# Side-chain variants of a minibinder against YedF

The target is the sulfurtransferase-like selenium metabolism protein YedF from Bacteroidota.

Target sequence: MSKEINSKIAIIINRHGMGEGAKELTHTLVKNYLTLLLSENHVPSYICLYADGVKFACTGSNVIEELNALEQAGSKIVICKTCLLFNNLLEDVQTGTIGTMLDIIDVQQNSTKVITL

Starting binder sequence: SNLIKAILIKIISKIVYKITKKMIKKVKKKYKGKGDGEAEDDEIVRVIKEVRAIERGLVKYVKALP

Modelled complex:
């Protein structure tokens, strides 16, 4: 059997950081993570942003360039509309595609691997 | 070269962001004093989606250049 594992990978970012710690550290970790996905050619099929994670797709984020590069490399970035509205960030979206919780559920249900940061 | 393409893509993104903000201002002016915050938000979402779709088409075109 020479069949490769066929996988769609979804990455979930649902907080404004990665892990717990000082904000500068947890934001640096997100940037390092996304940078390494690009440099190691581990481009996910999807990146879903909800809750405070939506902030990474908006003005002031430290990872707009990395998200844009992943999108250009083929990642579909889905940003929770409800979360943008709650945070008053709708006008500040700089990358990705605004979607619904149903869109995020569909991504999670149809991916073979889901990784939450 | 890939460097030139990367520069062009960054320029496209900046222009698109600028246009998006201008279009959002027009939507806000349209709904000023009408008290329909949900309709305003829905139209802003439509604007962002349309402009992002155009941006993706432009980026695809740039990446396809020799």
């Amino acid at each position: 059997m020479s069949k490769e594992i066929n996988s769609k990978i979804a990455i979930i970012i649902n907080r404004h950081g990665m892990g717990e710690g000082a904000k500068e550290l947890t934001h640096t970790l997100v940037k390092n993570y996304l940078t390494l996905l690009l440099s190691e050619n581990h481009v996910p099929s999807y990146i879903c942003l909800y809750a405070d994670g939506v902030k990474f797709a908006c003005t002031g984020s430290n990872v707009i360039e990395e998200l844009n590069a992943l999108e250009q490399a083929g990642s579909k970035i889905v940003i929770c509309k409800t979360c943008l509205l709650f945070n008053n960030l709708l006008e500040d979206v700089q990358t990705g595609t605004i979607g619904t919780m149903l869109d995020i559920i569909d991504v999670q249900q149809n991916s073979t691997k889901v990784i939450t940061l | 070269s890939n460097l030139i393409k990367a520069i062009l893509i960054k320029i496209i993104s900046k222009i698109v962001y600028k246009i998006t903000k201008k279009m959002i201002k027009k939507v806000k002016k349209k709904y000023k004093g009408k008290g329909d915050g949900e309709a305003e938000d829905d139209e802003i979402v439509r604007v962002i989606k349309e402009v992002r779709a155009i941006e993706r088409g432009l980026v695809k075109y740039v990446k396809a250049l020799p």

All structures and binding effects here are computed, and experiments might show otherwise.

## 1. Ile9→Ser

Ile9, in the binder's first helix, only grazes target Gln72. The variant's predicted affinity is about the same as that of the starting design, which is retained. Ser9 makes no lasting contact, suggesting that this position contributes little.

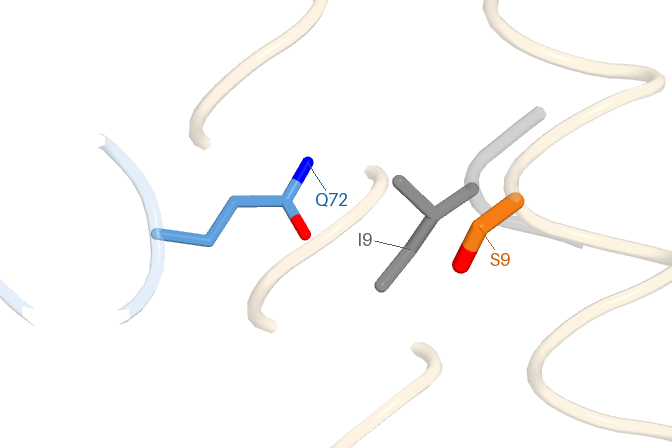
Ile9→Ser beside target Gln72, with the old side chain gray, the new one orange and the target residue blue. Throughout, dashed lines are the polar contacts of just the one model drawn; the description keeps to bonds found in a majority of the models.

## 2. Ile44→Leu, Val45→Glu and Arg52→His

In the binder's second helix, Ile44 rests on target Leu90, Val45 meets target Lys81, Leu90 and Ile98, and Arg52 brushes target Gln94 and Gly96. With these edits, the binder is predicted to underperform the starting design. Its placement is uncertain. A carboxylate among hydrophobic residues may be costly at position 45, but that edit is not tested alone.

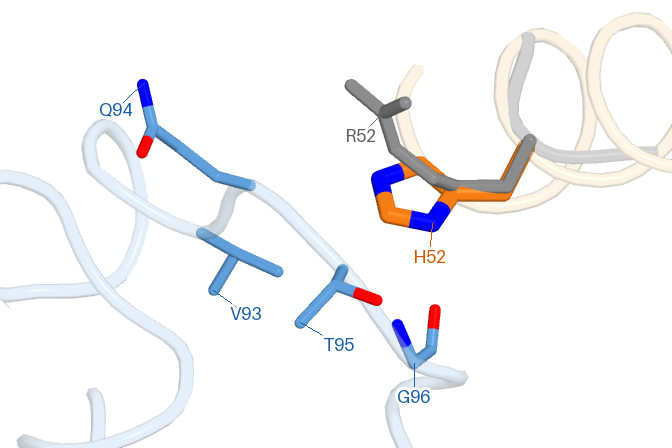
Arg52→His near target Gln94 and Gly96, overlaid on the earlier pose.

## 3. Lys28→Asn

Lys28, in the first helix, forms a salt bridge with target Glu91. Engineered into the starting design, the edit loosens predicted binding. No reliable pose emerges, but asparagine, being short and neutral, presumably cannot replace the charge pair.

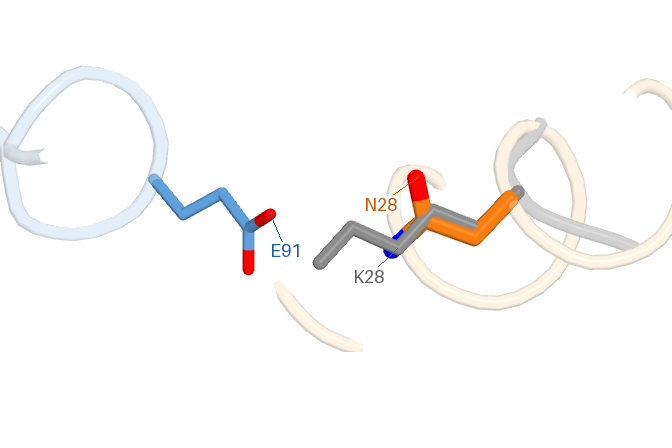
Lys28→Asn near target Glu91, overlaid on the earlier pose.

## 4. Arg52→Phe

Binder Arg52 lies just within reach of target Gln94 and Gly96. The variant's modelled affinity is lower than that of the starting design. Its contacts cannot be assigned, though a rigid aromatic ring may fit poorly against this polar loop.

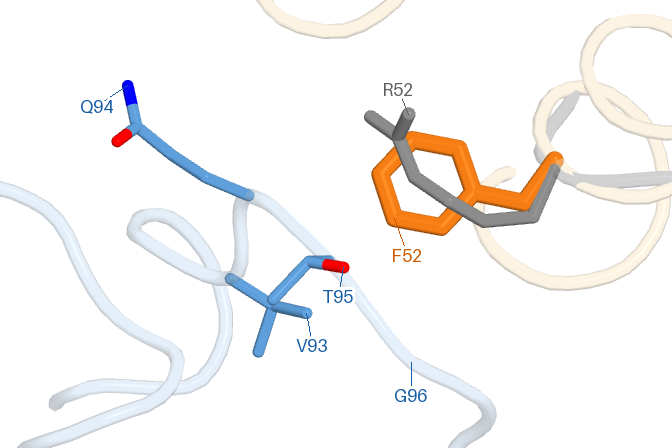
Arg52→Phe near target Val93 to Gly96, overlaid on the earlier pose.

## 5. Tyr17→Asn, Ile24→His and Ile48→Phe

In the first helix, Tyr17 hydrogen-bonds to target Thr59 and leans on target Gln94, while Ile24 lies against target Glu91. Ile48, in the second, contacts target Leu90 and Ile98. Assessed together, the edits give weaker predicted binding than the starting design. The complex is poorly defined. Rings may not fit where the isoleucines sit, although the three effects cannot be separated.

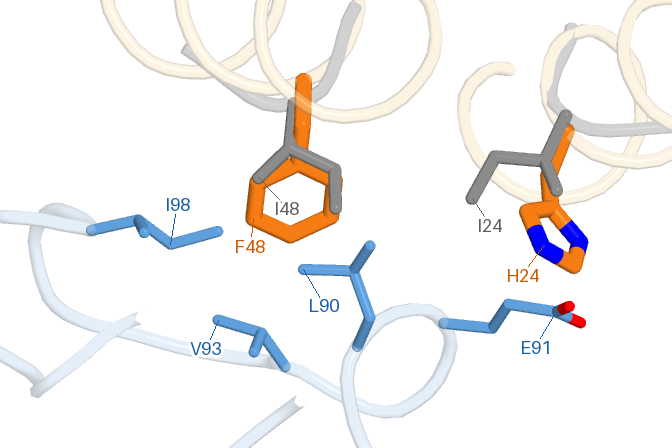
Ile48→Phe and Ile24→His near target Leu90, Glu91 and Ile98, overlaid on the earlier pose.

## 6. Val59→Asn

Val59, late in the second helix, sits against target Gln72. The edit roughly preserves predicted binding, so the starting design stays. Asn59 only skims Gln72, which suggests that close packing here is dispensable.

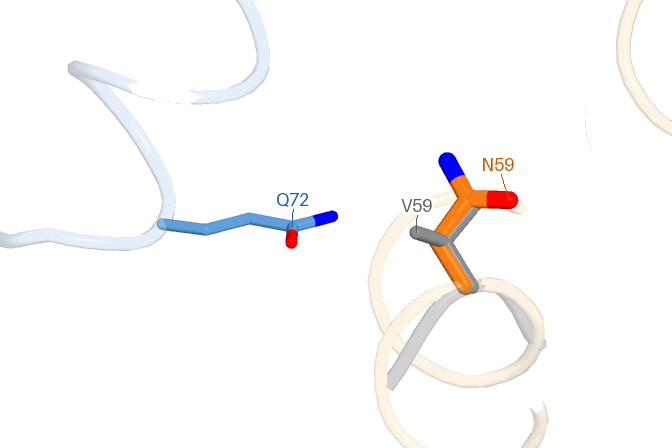
Val59→Asn beside target Gln72, with the old binder overlaid on the new pose.

## 7. Tyr17→Lys

Binder Tyr17 offers a hydrogen bond to target Thr59 and packing to target Gln94. Predicted affinity is higher with lysine, and this variant becomes the best design so far.

Lys17 keeps only the Gln94 contact. Binder Lys21 also loses its hydrogen bond to the target Glu91 backbone and its salt bridge with target Asp92, and binder Arg56 loses its hydrogen bond to target Thr97. These contacts do not explain the gain, though positive charge may suit the acidic neighborhood.

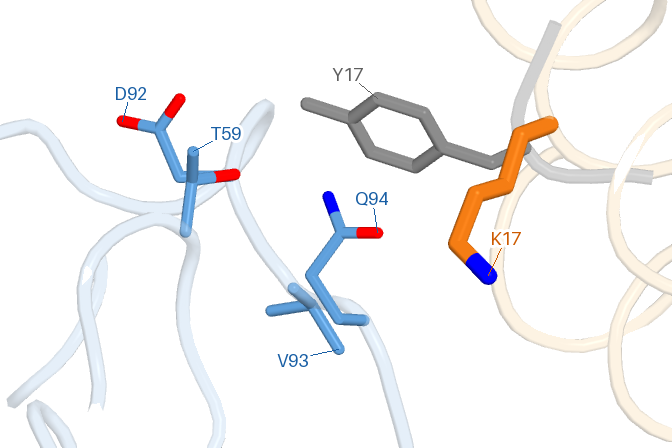
Tyr17→Lys with target Thr59, Asp92, Val93 and Gln94.

## 8. Ile24→Lys

Binder Ile24 rests against target Glu91. Introduced into the best design so far, the edit greatly loosens predicted binding and is dropped. The binder cannot be placed reliably. Although lysine could in principle pair with glutamate, the branched hydrophobic shape of isoleucine seems to matter more.

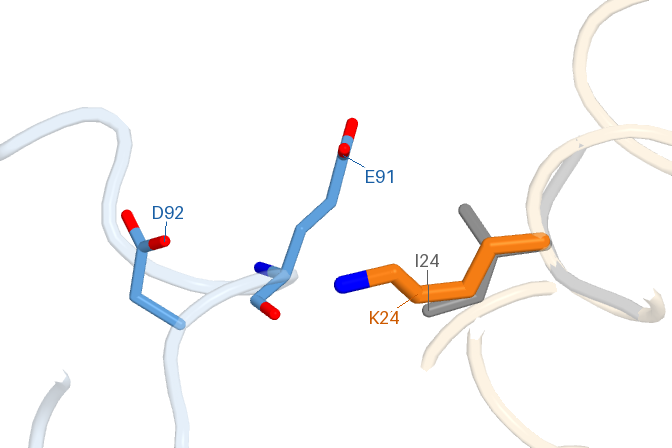
Ile24→Lys near target Glu91 and Asp92, overlaid on the earlier pose.

## 9. Ile24→Val, Asp41→Glu and Arg52→Gly

Binder Ile24 contacts target Glu91, and Asp41, in the second helix, contacts target Leu85. Binder Arg52 now engages the target through a salt bridge with Glu71, packing against Thr95 and a hydrogen bond to the Gly96 backbone. The variant is predicted to fall far short of the best design so far, and its pose is unresolved. Glycine removes the arginine side chain and may destabilize the helix, but the other edits could also contribute.

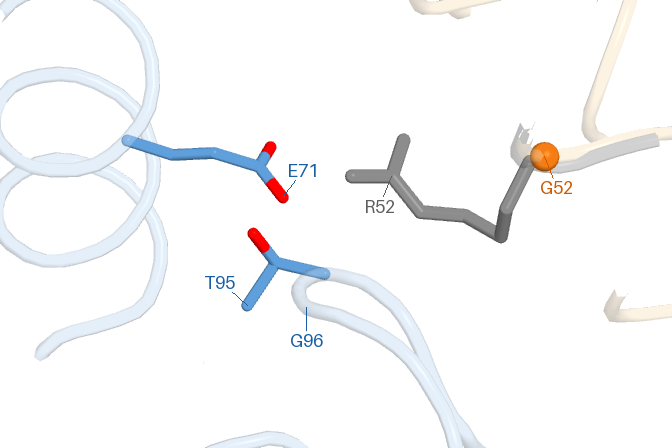
Arg52→Gly near target Glu71, Thr95 and Gly96, overlaid on the earlier pose.

## 10. Lys49→Asn

Lys49, in the second helix, lies against Ile98 on a target strand. The edit greatly tightens predicted binding and is carried forward. Asn49 keeps the packing and adds a hydrogen bond to the Ile98 backbone, while binder Arg56 regains its bond to target Thr97. The short amide probably has the right reach to pair with the strand's backbone and anchor the helix.

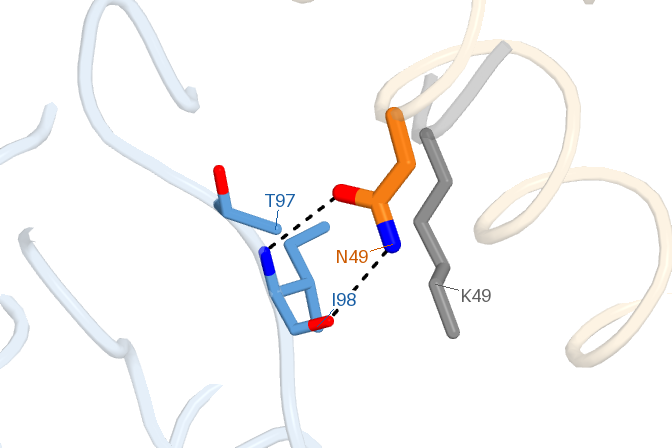
Lys49→Asn beside target Thr97 and Ile98.

## 11. Lys17→Arg, Ala39→Lys and Glu50→Asp

Binder Lys17 now hydrogen-bonds to target Gln94, whereas Ala39 and Glu50, in the second helix, have no stable target partner. Computed affinity is about equal to that of the best design so far, and the edits are not kept. Arg17 merely brushes target Val93 and Gln94, and the other two remain unengaged, so the hydrogen bond appears nonessential.

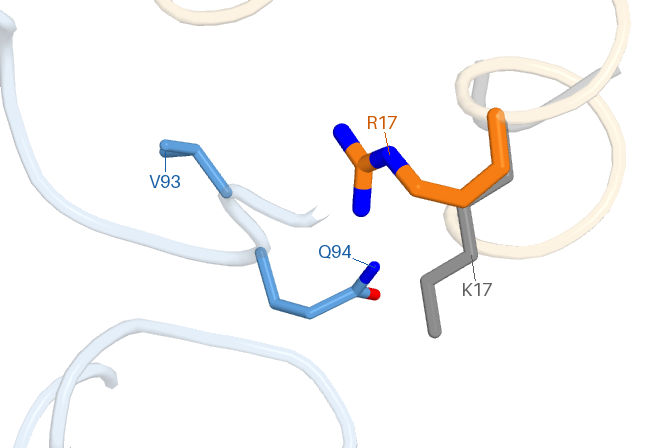
Lys17→Arg beside target Val93 and Gln94.

## 12. Ser13→Arg, Gly37→Lys and Val51→Asn

Ser13, in the first helix, and Gly37 and Val51, in the second, make no persistent target contact. The edited binder is predicted to outperform the best design so far and replaces it. Arg13 lies against target Asn68 and hydrogen-bonds to target Gln72, while Lys37 and Asn51 gain no partners. The longer reach of arginine may help, as may replacing a helical glycine, but no edit can be credited alone.

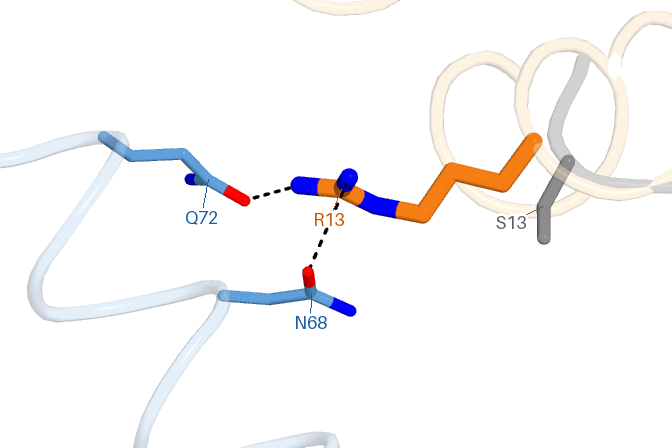
Ser13→Arg beside target Asn68 and Gln72.

## 13. Glu50→Asp

Binder Glu50 has no regular contact with the target. The edit leaves modelled binding about the same and is not retained. Asp50 is likewise unengaged and keeps the negative charge, which probably explains the tolerance.

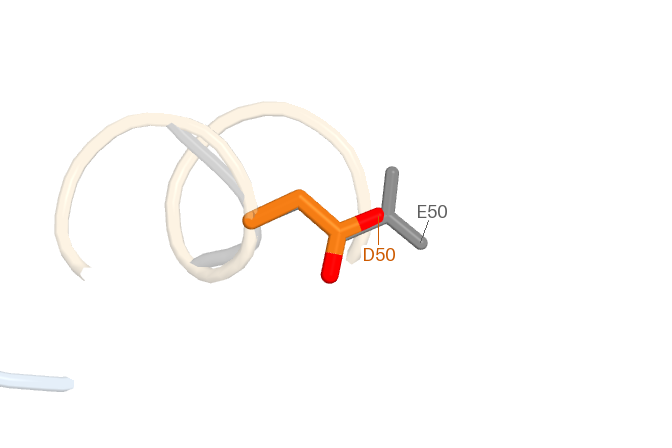
Glu50→Asp, with no target residue near enough to draw.

## 14. Lys63→Leu

Lys63, near the end of the second helix, lightly touches target Gln72. The variant's expected affinity roughly matches that of the best design so far, which stands. Leu63 settles against Gln72, but this peripheral packing seems to add little.

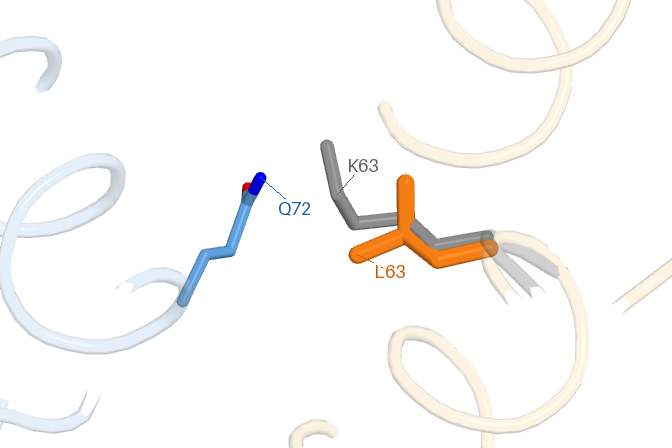
Lys63→Leu beside target Gln72.

## 15. Arg13→Met, Lys17→Gln and Arg52→Leu

Binder Arg13 engages target Asn68 and Gln72, Lys17 rests on target Gln94, and Arg52 links target Glu71, Thr95 and Gly96. The variant is predicted to perform like the best design so far and is not adopted.

Met13 grazes target Asn68, Gln17 hydrogen-bonds to target Gln94, and Leu52 lies against target Gln94 and Thr95. Binder Asn49 adds packing with target Thr97, while binder Arg56 trades its Thr97 bond for backbone hydrogen bonds with target Gln72 and Gly96. This rearrangement may offset the lost arginine contacts.

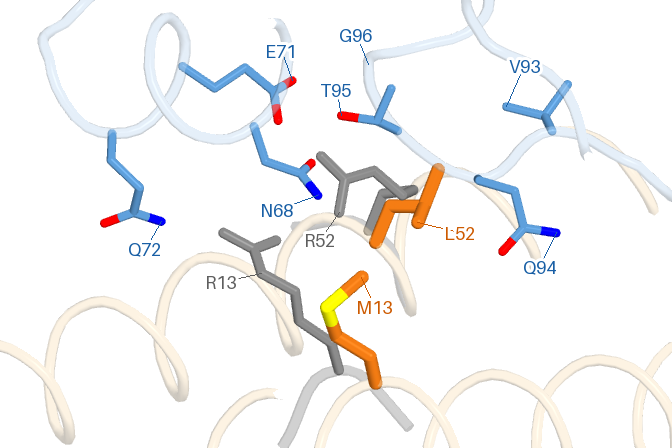
Arg52→Leu and Arg13→Met with target Asn68, Glu71, Gln72 and Val93 to Gly96.

## 16. Arg13→Glu, Asp42→Ile and Val45→Leu

Binder Arg13 contacts target Asn68 and Gln72. In the second helix, Asp42 forms a salt bridge with target Lys81, and Val45 sits among target Lys81, Leu90 and Ile98. Engineered into the best design so far, the edits loosen predicted binding and are discarded.

Glu13 retains only the hydrogen bond to target Gln72, Ile42 loses steady contact, and Leu45 no longer meets target Leu90, although binder Ile48 gains target Val93. The missing salt bridge and altered packing are both plausible causes.

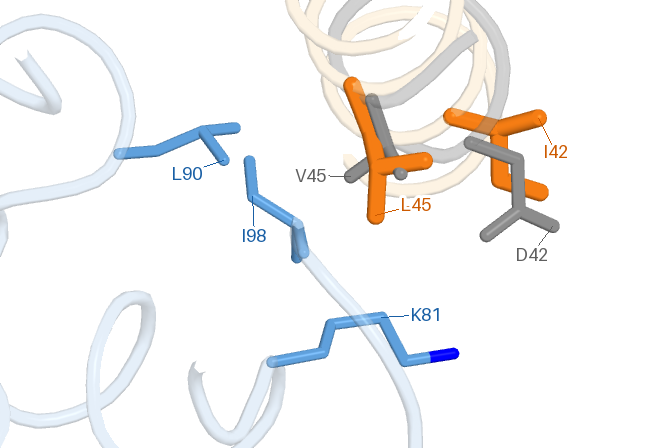
Val45→Leu and Asp42→Ile with target Lys81, Leu90 and Ile98.

## The final design and what the predictions favor

Variant 12 is the best overall, with far stronger predicted binding than the start and a confidently modelled interface. It carries Ser13→Arg, Tyr17→Lys, Gly37→Lys, Lys49→Asn and Val51→Asn.

Final binder sequence: SNLIKAILIKIIRKIVKKITKKMIKKVKKKYKGKGDKEAEDDEIVRVINENRAIERGLVKYVKALP

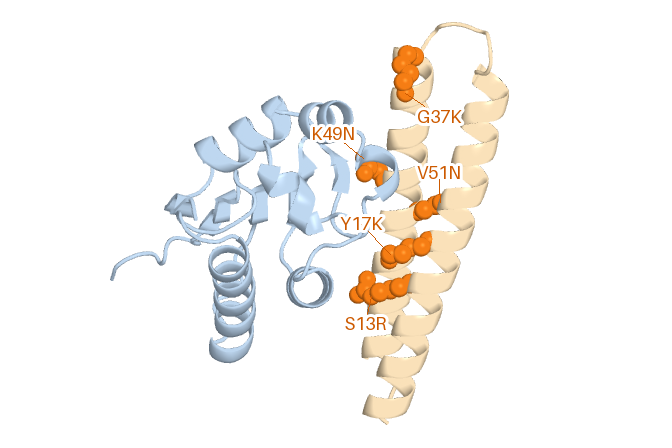
The final complex, with the target pale blue, the binder pale orange and side chains that differ from the start as orange spheres.

The predictions favor aliphatic side chains at binder positions 44, 45 and 48, covering target Leu90 and Ile98, although these positions are tested only in combination. Beside them, the short amide of binder Asn49, which reaches the target Ile98 backbone, gives the largest gain. Charge pairs surround this core: binder Lys28 with target Glu91, binder Asp42 with target Lys81, and binder Arg52 and Arg56 with target Glu71. The first helix fares best with isoleucine at 24, lysine rather than tyrosine at 17, and possibly arginine at 13.

Binder positions 9, 50, 59 and 63 tolerate the edits tried, and leucine is accepted at 52 alongside other changes. The clearest choices to avoid are lysine at 24, asparagine at 28 and phenylalanine at 52. Combined edits also argue, less firmly, against glycine at 52, a ring at 48, a charged or larger residue at 45 and loss of the acid at 42.